Redesigning a minibinder against acylphosphatase

The target is an acylphosphatase from Micrococcaceae: MSPHYIGTMADAADHDAGQDVRLRARVEGVVQAVGFRYWTVRKAEELSLTGTVRNEDDGTVAVVVEGPQSVVLEFRRWLGSDDAPGRVDHVEESVSPATGEFSSFDVVY

The starting binder has 77 residues: PTPAERRVHALIDEVDDDMLVVLSRMMRLRRRAAAGEIDLEDPREGAVYRALRARLRVLERRYKRLAAELRRLEAAR

Structure prediction before any mutation:
Amino acid sequence: MSPHYIGTMADAADHDAGQDVRLRARVEGVVQAVGFRYWTVRKAEELSLTGTVRNEDDGTVAVVVEGPQSVVLEFRRWLGSDDAPGRVDHVEESVSPATGEFSSFDVVY
Amino acid sequence: PTPAERRVHALIDEVDDDMLVVLSRMMRLRRRAAAGEIDLEDPREGAVYRALRARLRVLERRYKRLAAELRRLEAAR
């Protein structure tokens, strides 16, 4: 039986717990020319997140992801993990409500 | 960084660029499939997509070998 009433209504209607958020991250470290953008796209697709990744002229990488808060949190943990390419030294981040503006996750130049 | 490290970095940069180009082509085909314009599981209509995926796996393996080599060189300093 699909969760069509009370229990799953509470879970599905618990929008605050599963509310889509936007994570904006400025990633500092050895993160350009190391595969970071490519593997970030692969991770975002694995997690069904939308957004963008871009190399910045100052050597950092700018990442924007949108999706359910718990999934975005998983993505954030990956950014700082040993599984991410290169060496992430610091992440400046902010979280806000998702805008819904992205239909996919793309590299921006 | 040593000269050997710089050479491996340049190779990683090239493979990274190649992977991104292939991925971009694959993403465009996925969007067409989502729009109902093509069927990626059809033997004919999905042939280009499958070829790109195979190419990408080759590039990913090359990337991983280069990344491992760079780690070895850095550890040897």

Two binder helices cover a target loop, Ala33 to Gly35, and the helix that follows, where aromatic Tyr38 and Trp39 sit among charged Arg37, Arg42 and Glu45. Every structure and effect on binding here comes from computation rather than experiment. Each design edits the best binder so far, called the incumbent.

Problem: On the binder's first helix, Met19 rests against target Tyr38 and Met27 against target Glu45. Would you expect M19I+M27R to help this binder engage the target?

Solution: No, it should greatly hinder engagement. No reliable complex is predicted, so contacts cannot tell us which edit is responsible.

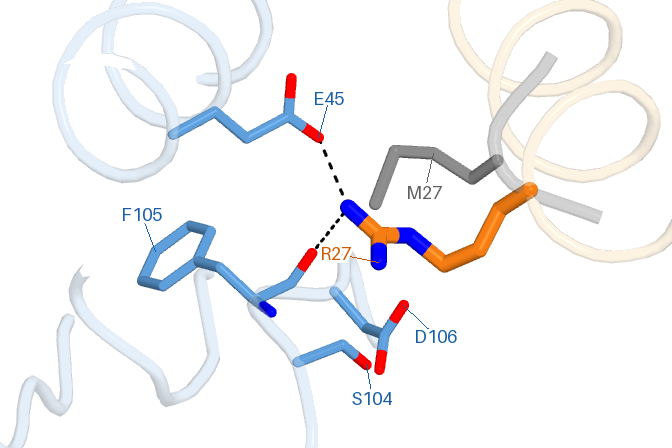
M27R near target Glu45 and Asp106, with the old side chain gray, the new one orange and target residues blue. Throughout, dashed lines are the polar contacts of just the one model drawn; the text counts only contacts that most of the models share.

Problem: Glu60, on the binder's second helix, hydrogen-bonds to target Tyr38, touches Tyr38 and Trp39, and forms a salt bridge with Arg42. Is E60W a good idea or a bad idea?

Solution: A bad idea; predicted binding drops sharply, and the binder's placement becomes uncertain. Bulky tryptophan probably cannot reproduce glutamate's polar contacts.

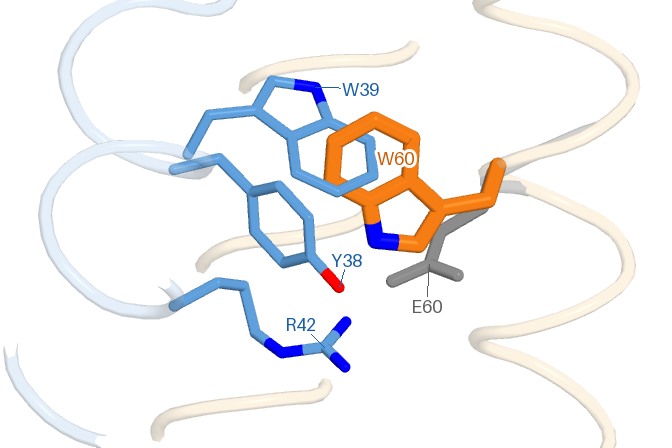
E60W overlaid on the earlier pose, beside target Tyr38, Trp39 and Arg42.

Problem: Leu56, on the binder's second helix, leans on target Tyr38. Is it true that L56N would leave predicted binding unaffected?

Solution: Yes, essentially, and the incumbent stays. Asn56 trades packing for a hydrogen bond to Tyr38, while binder Asp13 and Tyr63 lose packing against the target loop. The gain and losses may cancel.

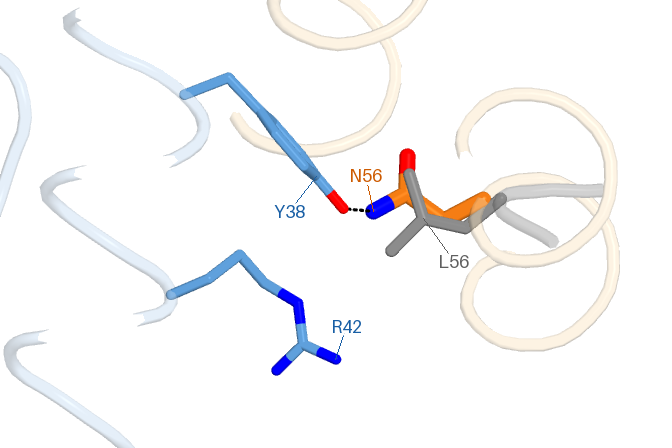
L56N beside target Tyr38 and Arg42.

Problem: Binder Leu56 touches target Tyr38, and Lys64, two turns along, lies against target Trp39. Would L56N+K64F be expected to bind less well than the incumbent?

Solution: No, it is predicted to bind better, and both edits carry forward. Asn56 hydrogen-bonds to Tyr38, Phe64 meets Trp39, and binder His9 gains a hydrogen bond to the target's Ala33 backbone. Since L56N alone is neutral, the gain likely comes from phenylalanine, whose flat ring suits an aromatic neighbor.

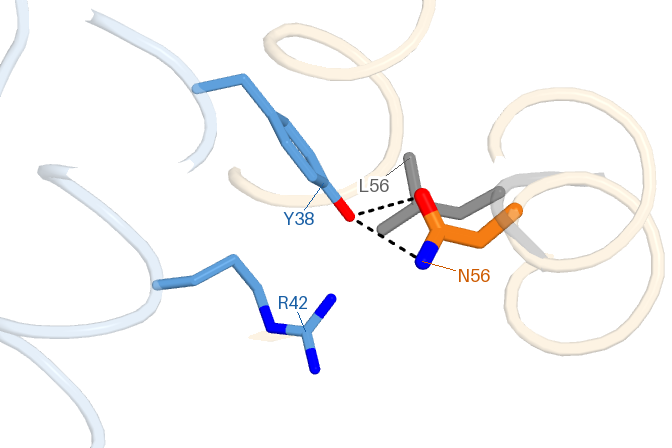
L56N with target Tyr38 and Arg42.

Problem: Leu20, on the binder's first helix, contacts target Arg37, Tyr38 and Val107, while binder Met27 now touches target Val41 and Glu45. Is L20Q+M27R deleterious to predicted binding?

Solution: Yes, severely. Arg27 forms salt bridges with target Glu45 and Asp106, but Gln20 keeps only Val107, and binder Asp16 stops packing against target Gly35. The new charge pairs may not repay the lost central packing, though neither edit is tested alone.

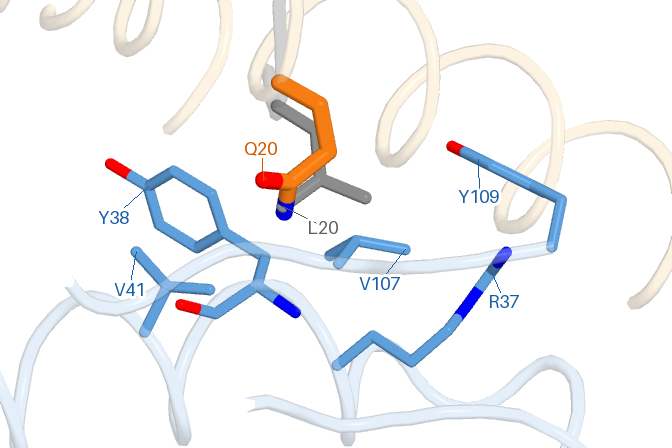
L20Q among target Arg37, Tyr38 and Val107.

Problem: Asp13, on the binder's first helix, touches target Ala33, while binder Glu60 engages target Tyr38, Trp39 and Arg42. Would you expect D13N+E60Q to help engagement?

Solution: No, it should hinder it badly, and no convincing pose emerges. Removing two negative charges facing an arginine-bearing surface may be costly, but the edits cannot be separated.

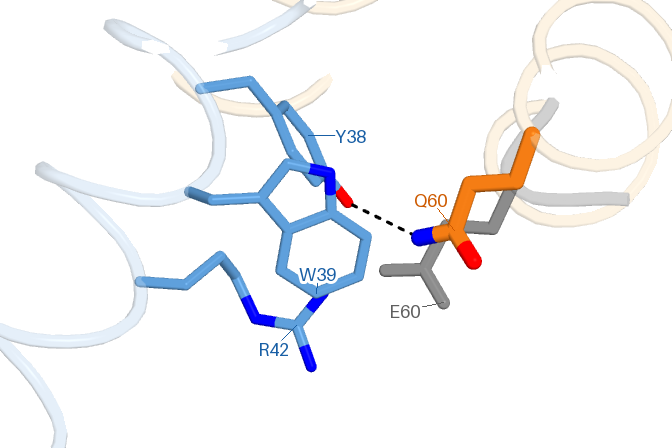
E60Q beside target Tyr38, Trp39 and Arg42.

Problem: Binder Met27 touches target Val41 and Glu45. Tyr63, on the binder's second helix, hydrogen-bonds to the target's Val34 backbone and covers Val34, Gly35 and Trp39. M27I+Y63H: good idea or bad idea?

Solution: Bad idea; predicted binding falls steeply. Ile27 keeps only Glu45, and His63 only its packing with Val34. Binder His9 and Ile12 also lose loop contacts, although Asp16 and Arg31 on the same helix gain polar ones. Histidine may be too short to span loop and helix, but Ile27 could share the blame.

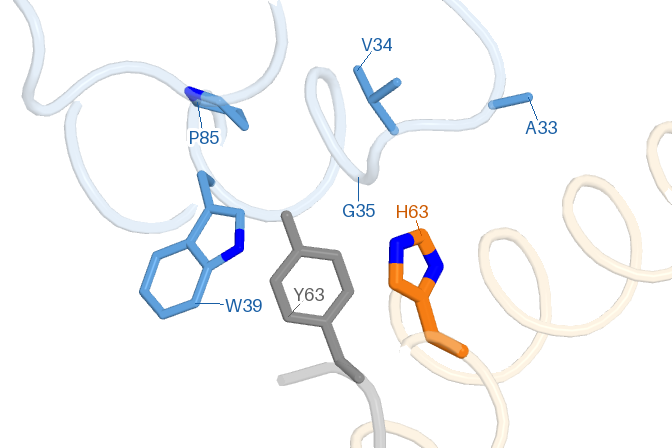
Y63H near target Val34, Gly35 and Trp39.

Problem: Binder Glu60 and Tyr63 hydrogen-bond to target Tyr38 and Val34, respectively, and both touch target Trp39. Is it true that E60Q+Y63F would leave predicted binding unaffected?

Solution: No, it is predicted to drop a long way, with no dependable pose. These edits nearly preserve shape, which suggests that the charge, the hydroxyl or both matter to this incumbent.

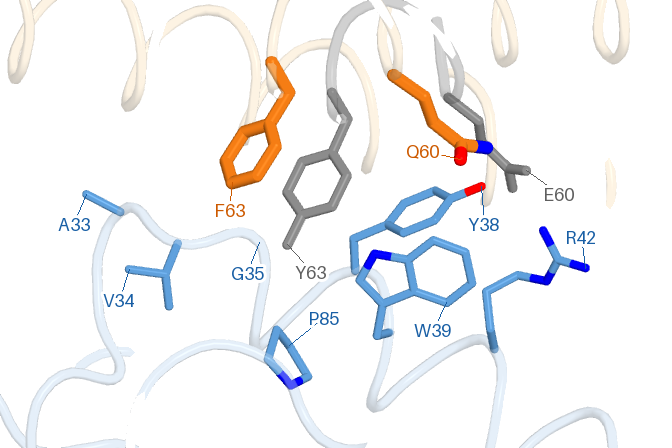
E60Q+Y63F near target Val34, Tyr38, Trp39 and Arg42.

Problem: Binder Glu60 reaches target Tyr38, Trp39 and Arg42 from within a helix. Would E60P be expected to bind less well than the incumbent?

Solution: Yes, far less well in the prediction, which cannot place the binder reliably. Proline offers Tyr38 no side-chain hydrogen bond and, lacking a backbone NH, may also distort the helix.

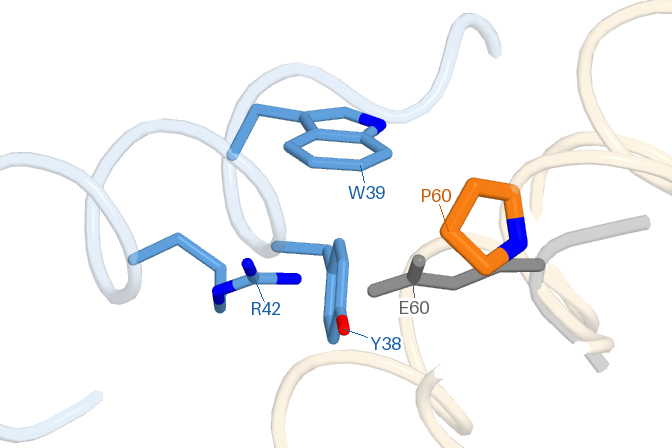
E60P overlaid on the earlier pose, with target Tyr38, Trp39 and Arg42.

Problem: Binder Met19 and Leu20 both press on target Tyr38, and Leu20 also meets target Arg37 and Val107. Is M19Y+L20G deleterious to predicted binding?

Solution: Yes, strongly, and no trustworthy complex results. Tyrosine may crowd Tyr38, while glycine removes a hydrophobic side chain and tends to loosen helices. Either could be enough.

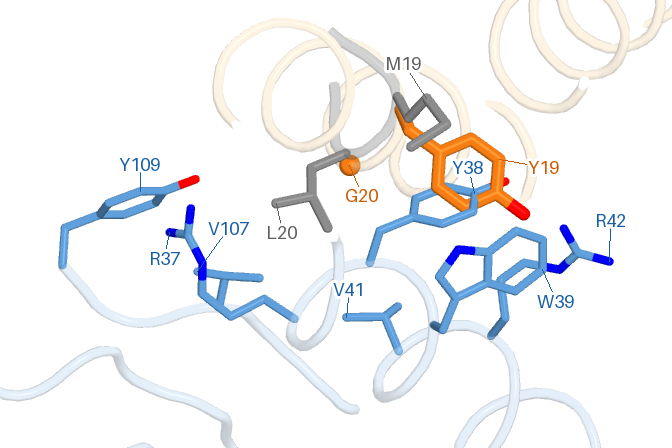
M19Y+L20G overlaid on the earlier pose, near target Arg37, Tyr38 and Val107.

Problem: Binder Met27 lies against target Val41 and Glu45. Would you expect M27H to help engagement?

Solution: Yes, it should help, and this design becomes the incumbent. His27 hydrogen-bonds to target Glu45 and Asp106, so a polar ring plausibly suits this acidic corner better than methionine. Other contacts shift too: binder Asp16 gains a hydrogen bond to the target's Gly35 backbone but loses a salt bridge to Arg37, and binder His9 loses its bond to target Ala33.

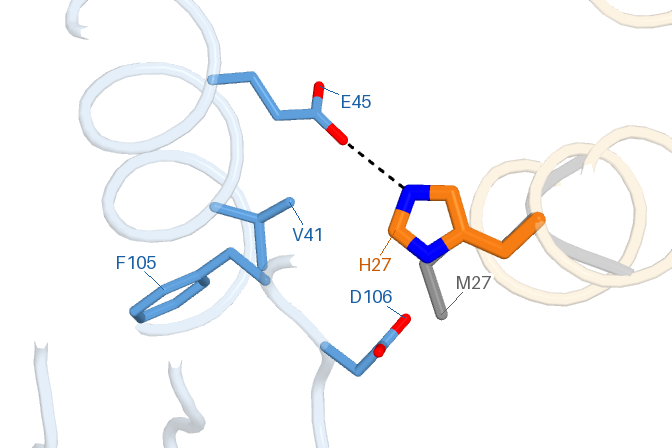
M27H near target Val41, Glu45 and Asp106, with the old binder overlaid on the new pose.

Problem: Binder Glu60 still hydrogen-bonds to target Tyr38, touches Trp39 and pairs with Arg42. E60S: good idea or bad idea?

Solution: Bad idea; predicted binding drops heavily, leaving the pose unresolved. Serine is probably too short to reach the Tyr38 hydroxyl.

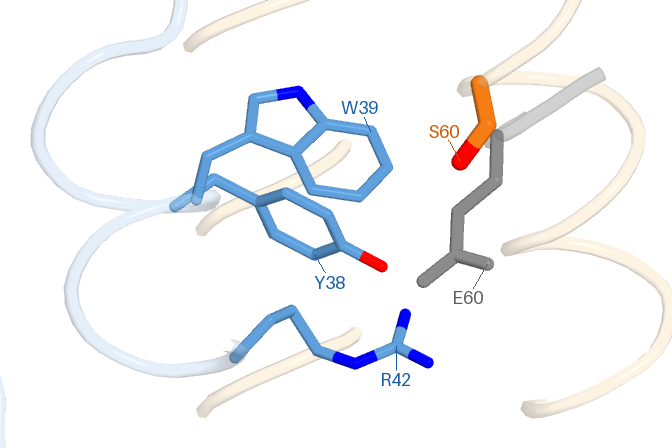
E60S beside target Tyr38, Trp39 and Arg42.

Problem: Asp16, on the binder's first helix, hydrogen-bonds to the target's Gly35 backbone, and binder Glu60 holds target Tyr38, Trp39 and Arg42. Is it true that D16N+E60D would leave predicted binding unaffected?

Solution: No, predicted binding is far weaker, with no credible pose to inspect. Lost charge at position 16, shorter reach at 60, or both could be responsible.

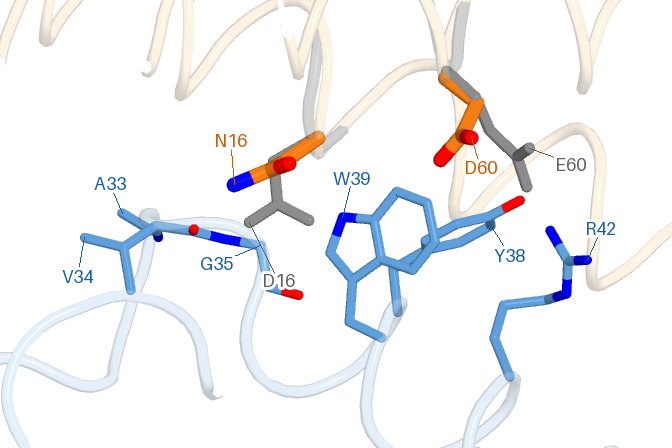
D16N+E60D overlaid on the earlier pose, near target Gly35, Tyr38 and Arg42.

Problem: Binder Met19 touches target Tyr38, and binder Phe64 touches target Trp39. Would M19Y+F64I be expected to bind less well than the incumbent?

Solution: Yes, it should bind much less well, and its placement is uncertain. A rigid ring may fit poorly at 19, or isoleucine may cover Trp39 poorly; this design cannot distinguish the two.

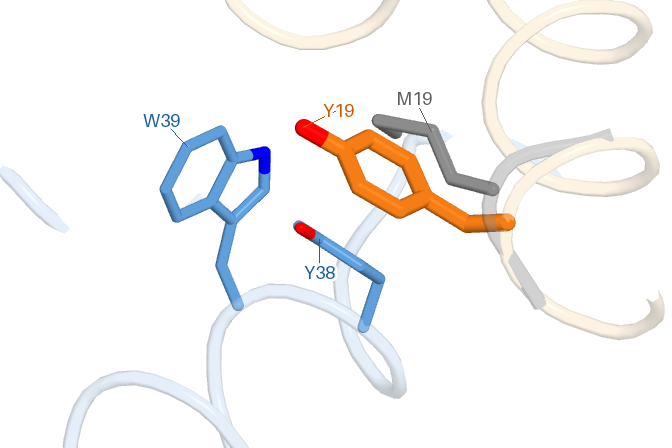
M19Y overlaid on the earlier pose, beside target Tyr38 and Trp39.

Problem: Binder Met19 has target Tyr38 as its steady partner. Is M19V deleterious to predicted binding?

Solution: Yes, severely, and no reliable complex is found. This lone edit shows that position 19 matters in its own right. Methionine's long, flexible chain probably fits against Tyr38 as branched valine cannot, which would also agree with the isoleucine and tyrosine designs.

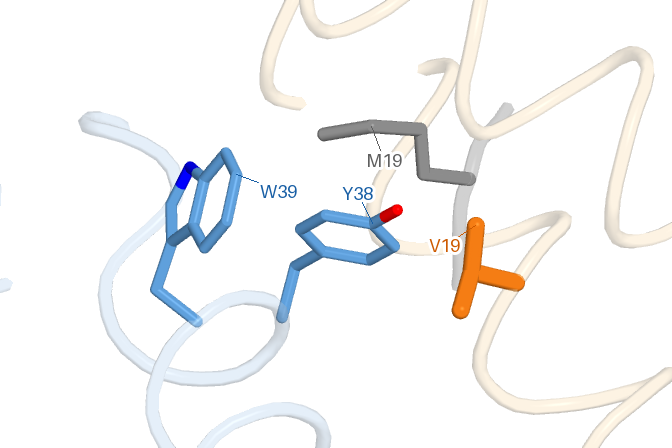
M19V beside target Tyr38 and Trp39.

Problem: On the binder's first helix, Asp13 touches target Ala33, and Leu23 spans target Tyr38 and Val41. Would you expect D13M+L23V to help engagement?

Solution: No, it should hinder engagement. Met13 still touches Ala33, but Val23 loses Val41, and binder Asn56 loses packing against Tyr38. Valine's shorter reach is a plausible cause, though the missing charge at 13 may contribute.

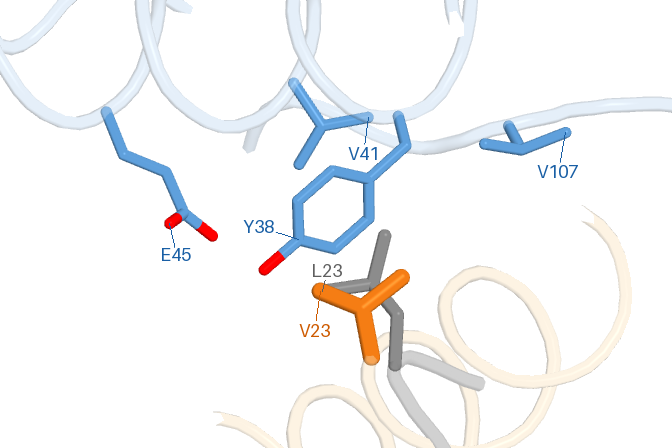
L23V near target Tyr38 and Val41.

Problem: Binder Asp16 touches target Gly35 and bonds to its backbone, while binder Asp17 has no lasting target contact. D16E+D17E: good idea or bad idea?

Solution: Good idea; predicted affinity rises, and both edits are kept. Glu16 hydrogen-bonds to the backbone of target Phe36, Arg37 and Tyr38, Glu17 hydrogen-bonds to target Tyr109, and both form salt bridges with Arg37. Binder His9 regains its bond to target Ala33, while binder His27 loses its bond to target Asp106. Extra length likely lets Glu16 cap the exposed NH groups at the start of the target helix, but neither edit can take sole credit.

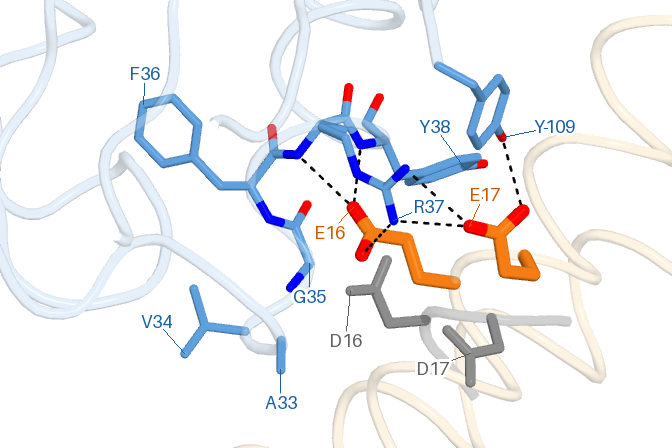
D16E+D17E near target Gly35, Phe36, Arg37, Tyr38 and Tyr109.

Problem: Binder Glu60 retains its hydrogen bond to target Tyr38, packing against Tyr38 and Trp39, and salt bridge with Arg42. Is it true that E60N would leave predicted binding unaffected?

Solution: Yes, essentially, so the incumbent keeps Glu60. Asn60 preserves only the hydrogen bond to Tyr38. That bond may be the key contact here, or Glu16 and Glu17 may make the interface more forgiving than it is in earlier designs.

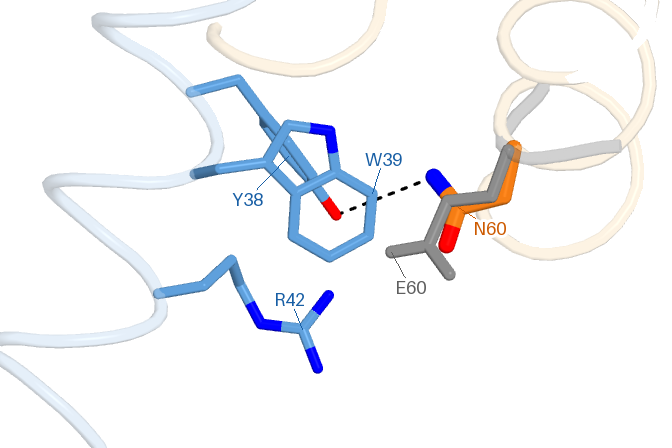
E60N beside target Tyr38, Trp39 and Arg42.

The best design carries D16E+D17E+M27H+L56N+K64F, has a confidently modelled interface, and is predicted to bind far better than the start: PTPAERRVHALIDEVEEDMLVVLSRMHRLRRRAAAGEIDLEDPREGAVYRALRARNRVLERRYFRLAAELRRLEAAR

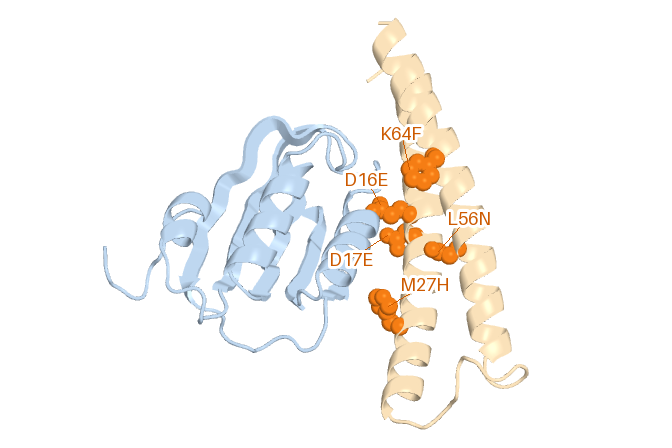
The final complex, with the target pale blue, the binder pale orange and side chains that differ from the start as orange spheres.

The predictions favor a binder that surrounds target Tyr38, with hydrophobic Met19, Leu20 and Leu23 on one binder helix and hydrogen-bonding partners on the other. Binder position 60 takes glutamate or, in the final setting, asparagine, while leucine and asparagine fare similarly at 56. Target Trp39 appears to want aromatic company from binder Phe64 and Tyr63, the latter also bonding to the target loop.

Around that core, the predictions favor long acidic side chains at binder positions 16 and 17, reaching the start of the target helix and its Arg37, and histidine at binder position 27, facing target Glu45. They argue against valine at binder position 19 and tryptophan, proline or serine at 60. With less certainty, because these edits come in pairs, they also discourage replacing binder Leu20 or Tyr63, shortening Leu23, putting arginine at 27, or removing the negative charge at 13 or 16.